# Reshaping a nanobody against a Marinicella PaaI-like thioesterase

A lysine stood out among the largely hydrophobic helical residues of this site, offering a binder both a hydrocarbon stem and a positively charged tip. It belonged to the acyl-coenzyme A thioesterase PaaI-like protein from Marinicella, the target of a nanobody (VHH).

Target sequence: MTQSKAAAGQRLYHYWQKLHNKPLGPWLFNKILALHVPYSGSIKAQVKLLEPGRCEVLLPYRRANTNHLNSVHALATANLGEMAGGLAMLTGLGDTVRGIVTRIDTEYLKKARGNLIAKADVAIPTVTEDKTEYRVRTHIFDADGDEVTRVTVTWLLSPTQ

Starting nanobody: EVQLVESGGGLVQAGGSLRLFCAASGFTISRYIIAWLRQAPGKRREWVALIAPDGDTNYADSVKDRFTISRDNAKNTVSLQMNSLKPEDTAIYFCARFGGSEGVLWGQGTQVTVSS

All structures and effects on binding were computed by a prediction model, not measured. Residues are numbered sequentially along each chain rather than by an antibody scheme.

At the start, that lysine, target Lys31, formed salt bridges with binder Asp54 and Asp56 and lay against binder Ile33 and Ala52. Binder Trp47, Leu50, Asn58 and Phe98 together covered target Leu24, Trp27 and Leu28. Each variant was made from the best design so far, the incumbent.

## Variant 1: Y32W, D56E, T57R

Binder Asp56 in CDR2 lay against target Trp27 and Lys31, hydrogen-bonding to the first and pairing with the charge of the second. Binder Tyr32 (CDR1) and Thr57 (CDR2) only grazed target Leu35 and Trp27, respectively. With the three swaps, predicted affinity was far lower, and the incumbent stayed.

Glu56 kept the salt bridge but lost the hydrogen bond, and binder Trp47 lost its bond to the backbone of target Pro23. The longer acid may have fitted poorly, although its effect was not isolated.

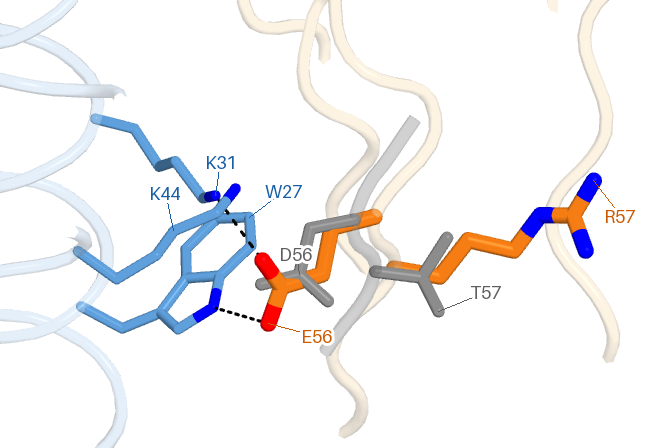
D56E and T57R near target Trp27, Lys31 and Lys44, with old side chains gray, new ones orange and target residues blue. Each close-up shows one of several predicted models, with close polar atoms joined by dashes; the description keeps to bonds found in a majority of the models.

## Variant 2: I33F, I34T

In CDR1, binder Ile33 nestled among target Leu28, Lys31 and Ile32, while binder Ile34 made no lasting contact. For binding, the pair was predicted to be strongly detrimental and was dropped.

The variant could not be placed reliably on the target. A phenyl ring may have been too bulky, or the polar threonine may have unsettled the nanobody's own packing.

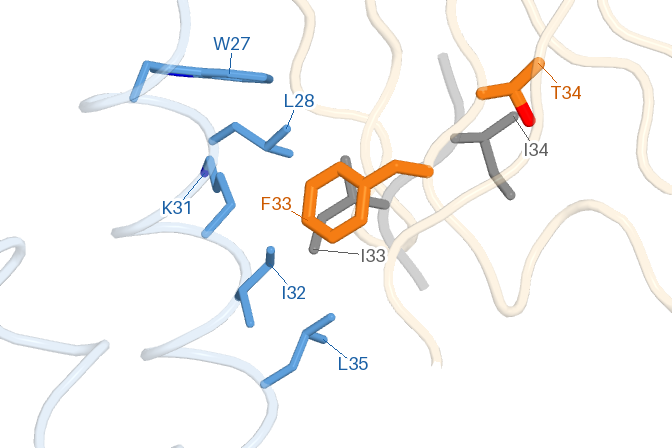
I33F and I34T with target Trp27, Leu28, Lys31, Ile32 and Leu35.

## Variant 3: A52S, Y59L, G100E

Binder Ala52 (CDR2) rested on target Lys31, while binder Tyr59 (CDR2) and Gly100 (CDR3) brushed target Leu24 and Tyr15, respectively. As modelled, the variant badly underperformed the incumbent and was discarded.

No dependable binding geometry emerged, so contacts could not show which swap was responsible.

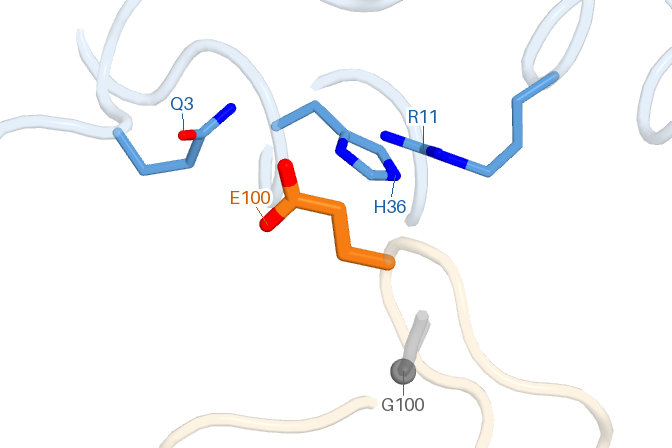
G100E with target Gln3, Arg11 and His36, the two designs superimposed.

## Variant 4: T57S

This swap removed a methyl group from binder Thr57, which skimmed target Trp27. Predicted affinity was similar, and the incumbent was retained.

Ser57 touched the ring just as lightly, suggesting that the methyl contributed little.

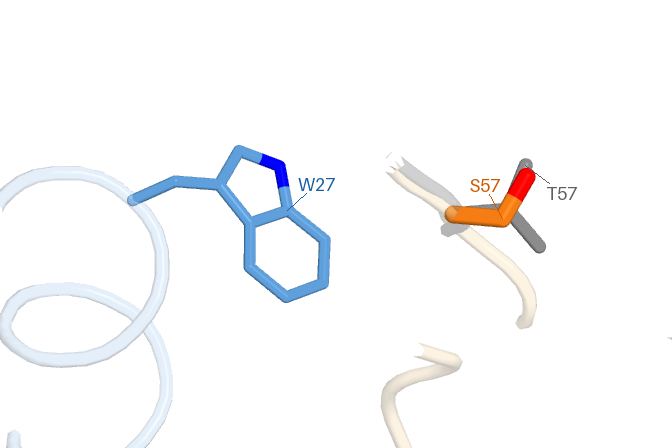
T57S beside target Trp27.

## Variant 5: I33L, G99Y

Binder Ile33 sat against target Leu28, Lys31 and Ile32, and binder Gly99 in CDR3 lightly met target Tyr15, Leu35 and His36. The swaps were computed to be very detrimental to binding and were not kept.

The new contacts were uncertain. Leucine branches differently from isoleucine, and tyrosine needs far more room than glycine, so either could have spoiled the fit.

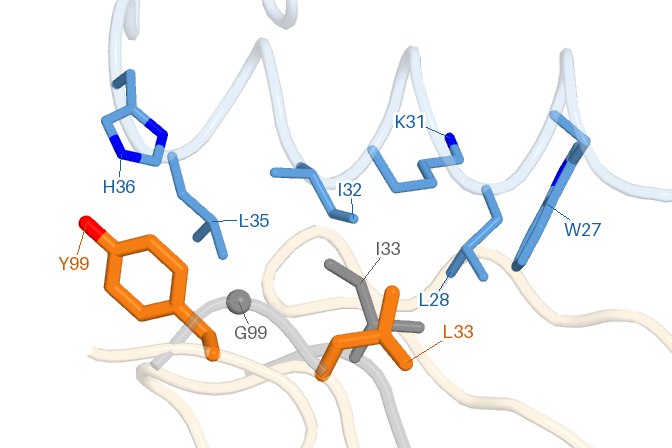
I33L and G99Y with target Trp27, Leu28, Lys31, Ile32, Leu35 and His36.

## Variant 6: A52V

This swap added two methyl groups to binder Ala52, where it met target Lys31. The variant was predicted to fall far short of the incumbent, so alanine stayed.

The complex could not be modelled with confidence, but here a single swap was responsible. The space beside the target lysine was probably too tight for a branched side chain.

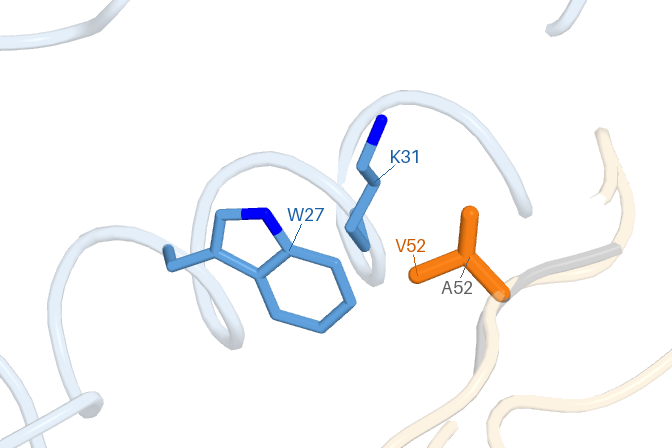
A52V with target Trp27 and Lys31, the two designs superimposed.

## Variant 7: N58P, G100F, G103Y

Binder Asn58 in CDR2 leaned on target Leu24 and Trp27. In the binder's CDR3, Gly103 had no consistent partner and Gly100 grazed target Tyr15. Predicted affinity was higher, and this variant became the incumbent.

Pro58 kept the same partners and Tyr103 found none, but Phe100 reached target Ala8, Arg11, Leu12 and His36. Binder Gly99 also gained a backbone hydrogen bond to target Tyr15, and binder Ile33 met target Trp27. Burial of fresh surface by the phenyl ring was a plausible explanation, though none of the swaps was tested alone.

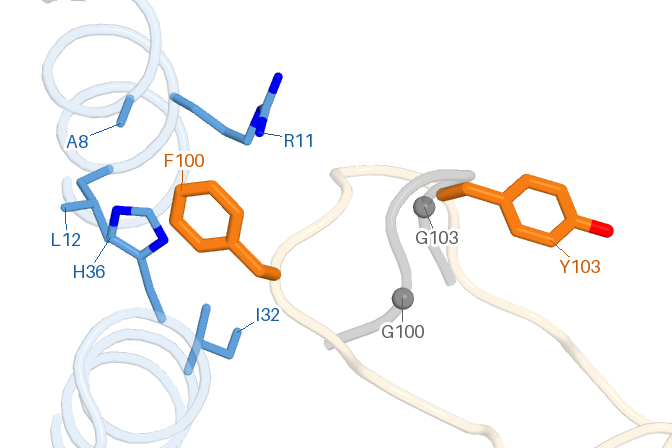
G100F and G103Y with target Ala8, Arg11, Leu12, Ile32 and His36, the two designs superimposed.

## Variant 8: P53D

Binder Pro53 in CDR2 lay against target Leu35. For binding, P53D was predicted to be beneficial, and it was carried forward.

Asp53 touched the same leucine, so contacts did not explain the gain. Extra negative charge near target Lys31 and Lys44 may have helped, as may a less constrained backbone.

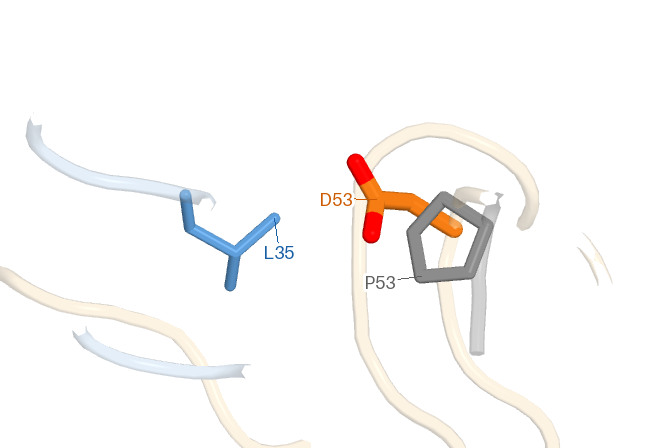
P53D beside target Leu35.

## Variant 9: P58N, F100I

In the incumbent, binder Pro58 rested on target Trp27, and binder Phe100 on target Ala8, Arg11, Leu12, Ile32 and His36. The modelled variant performed like the incumbent and did not replace it.

Asn58 touched target Leu24 and Trp27, while Ile100 settled on target Leu35 and His36. The backbone of binder Ser101 bonded to target Tyr15, and binder Glu102 reached target Arg11 and His14. However, binder Trp47 and Asp56 lost their hydrogen bonds, and binder Ile33 left target Trp27. These gains and losses may have cancelled.

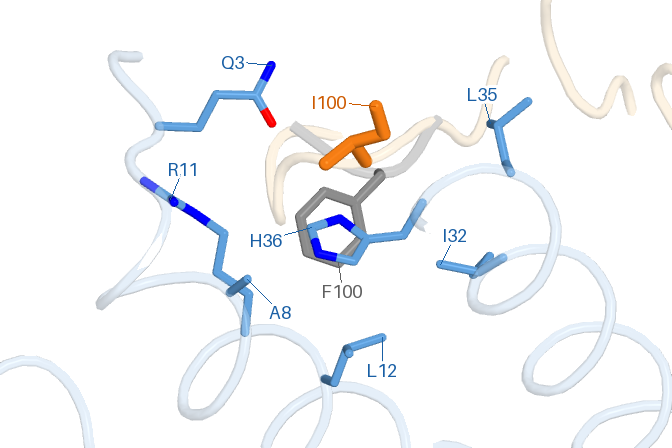
F100I with target Gln3, Ala8, Arg11, Leu12, Ile32, Leu35 and His36.

## Variant 10: P58A, S101K

Binder Pro58 lay on target Trp27, and binder Ser101 in CDR3 just reached target Arg11. Predicted affinity rose, making this the incumbent.

Ala58 and Lys101 kept those contacts, while target Trp27 lost its contact with binder Ile33 and its hydrogen bond to binder Asp56. Nothing here accounted for the improvement, and neither swap could be credited alone.

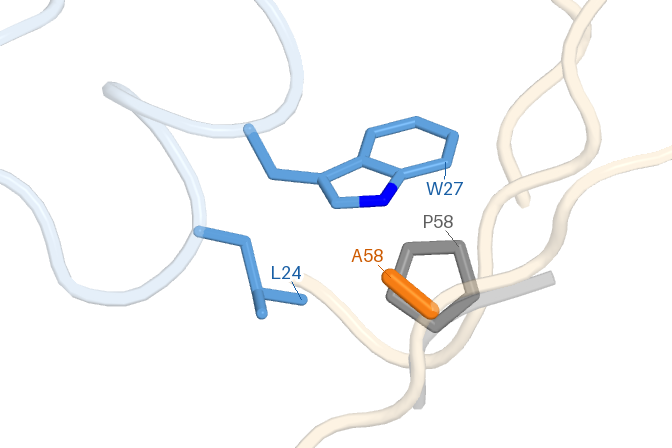
P58A beside target Leu24 and Trp27.

## Variant 11: D54S, D56S

Both of these binder aspartates formed salt bridges with target Lys31. The first also paired with target Lys44, and the second lay against target Trp27. Swapping them for serines was predicted to be severely detrimental, and both acids stayed.

No trustworthy arrangement was found. The likely cause was the loss of two charges that complemented the target lysines, which neutral hydroxyl groups could not replace.

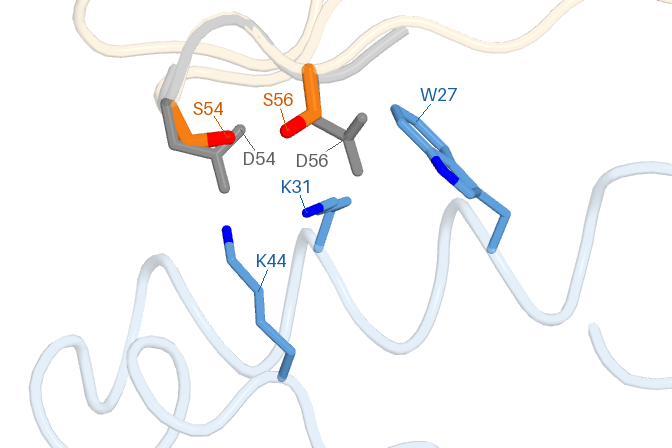
D54S and D56S with target Trp27, Lys31 and Lys44, the two designs superimposed.

## Variant 12: I51Q, A52S, G99L

In CDR2, binder Ile51 brushed target Trp27, and binder Ala52 fitted against target Trp27 and Lys31. The backbone of binder Gly99 bonded to target Tyr15. In the prediction, the variant greatly underperformed the incumbent and was set aside.

Its placement was unreliable. Crowding at binder position 52 or 99 would have matched earlier results, but the polar Gln51 could also have contributed.

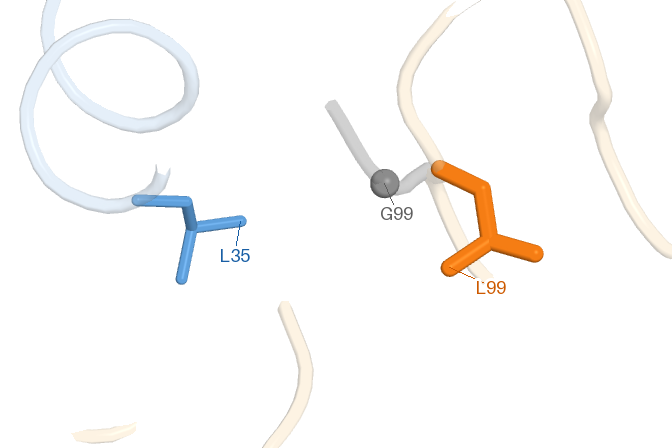
G99L beside target Leu35.

## Variant 13: R31M, G99R

Binder Arg31 in CDR1 skimmed target Leu35, while binder Gly99 held its backbone bond to target Tyr15. Computed affinity was much lower, and neither swap was kept.

Met31 remained peripheral, and Arg99 leaned on target Leu35 without the hydrogen bond. Binder Phe100 now lay against target Tyr15 but lost its own backbone bond to it, and binder Trp47 left target Leu24. A side chain at position 99 may have distorted CDR3, although this was never tested separately.

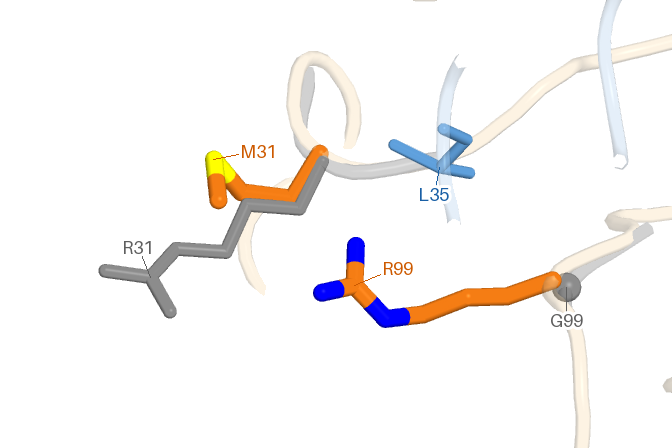
G99R and R31M beside target Leu35.

## Variant 14: T57Q, Y103D

Binder Thr57 grazed target Trp27, and binder Tyr103 had no stable partner. For binding, the pair was predicted to be neutral, and the incumbent stood.

Both new residues remained marginal, which probably explained the tolerance. Binder Asp56 traded its packing against target Trp27 for a salt bridge with target Lys44.

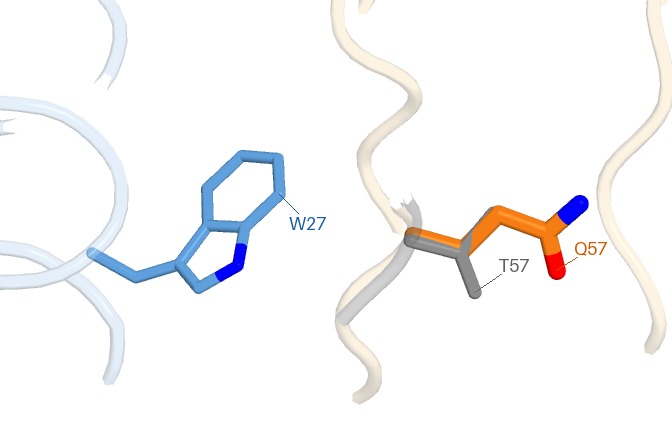
T57Q beside target Trp27.

## Variant 15: Y103V

This swap shrank binder Tyr103, which made no persistent target contact. The variant was predicted to perform like the incumbent and was not adopted.

Val103 found no regular partner either, suggesting that the aromatic ring was dispensable.

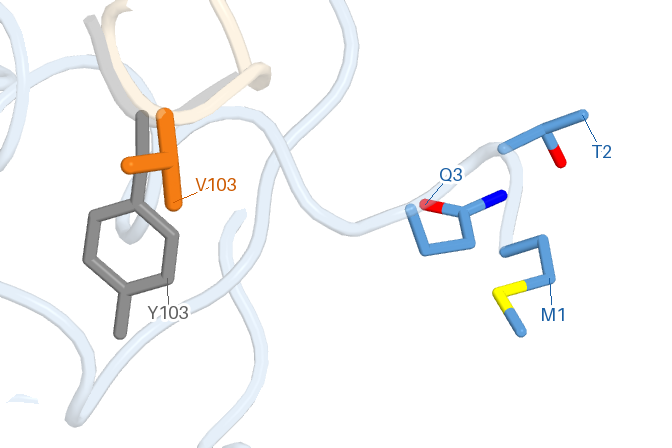
Y103V with target Met1, Thr2 and Gln3.

## The final design

Variant 10 was the best overall, with far better predicted binding than the start and a confidently modelled interface. Relative to the start, it carried P53D, N58A, G100F, S101K and G103Y.

Final nanobody: EVQLVESGGGLVQAGGSLRLFCAASGFTISRYIIAWLRQAPGKRREWVALIADDGDTAYADSVKDRFTISRDNAKNTVSLQMNSLKPEDTAIYFCARFGFKEYVLWGQGTQVTVSS

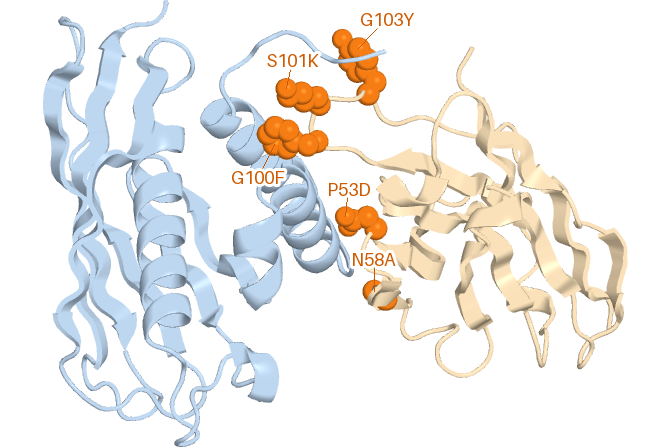
The final complex, with the target pale blue, the binder pale orange and side chains that differ from the start as orange spheres.

## What this target wants

The predictions favored aspartates at binder positions 54 and 56, facing target Lys31 and Lys44, with another at 53 and a small alanine at 52. Beside these, binder Ile33, Trp47, Leu50 and Phe98 supplied hydrophobic cover for the target helix around Leu28, and binder Ala58 rested on target Trp27.

In CDR3, they favored glycine at 99, its backbone bonded to target Tyr15, followed by a sizeable hydrophobic residue at 100, although both inferences came from combined swaps. Binder positions 57 and 103 tolerated several side chains.

The predictions argued most directly against valine at binder position 52 and against removing the acids at 54 and 56 together. With less certainty, they also disfavored lengthening binder Asp56, reshaping Ile33, or putting a bulky side chain at position 99.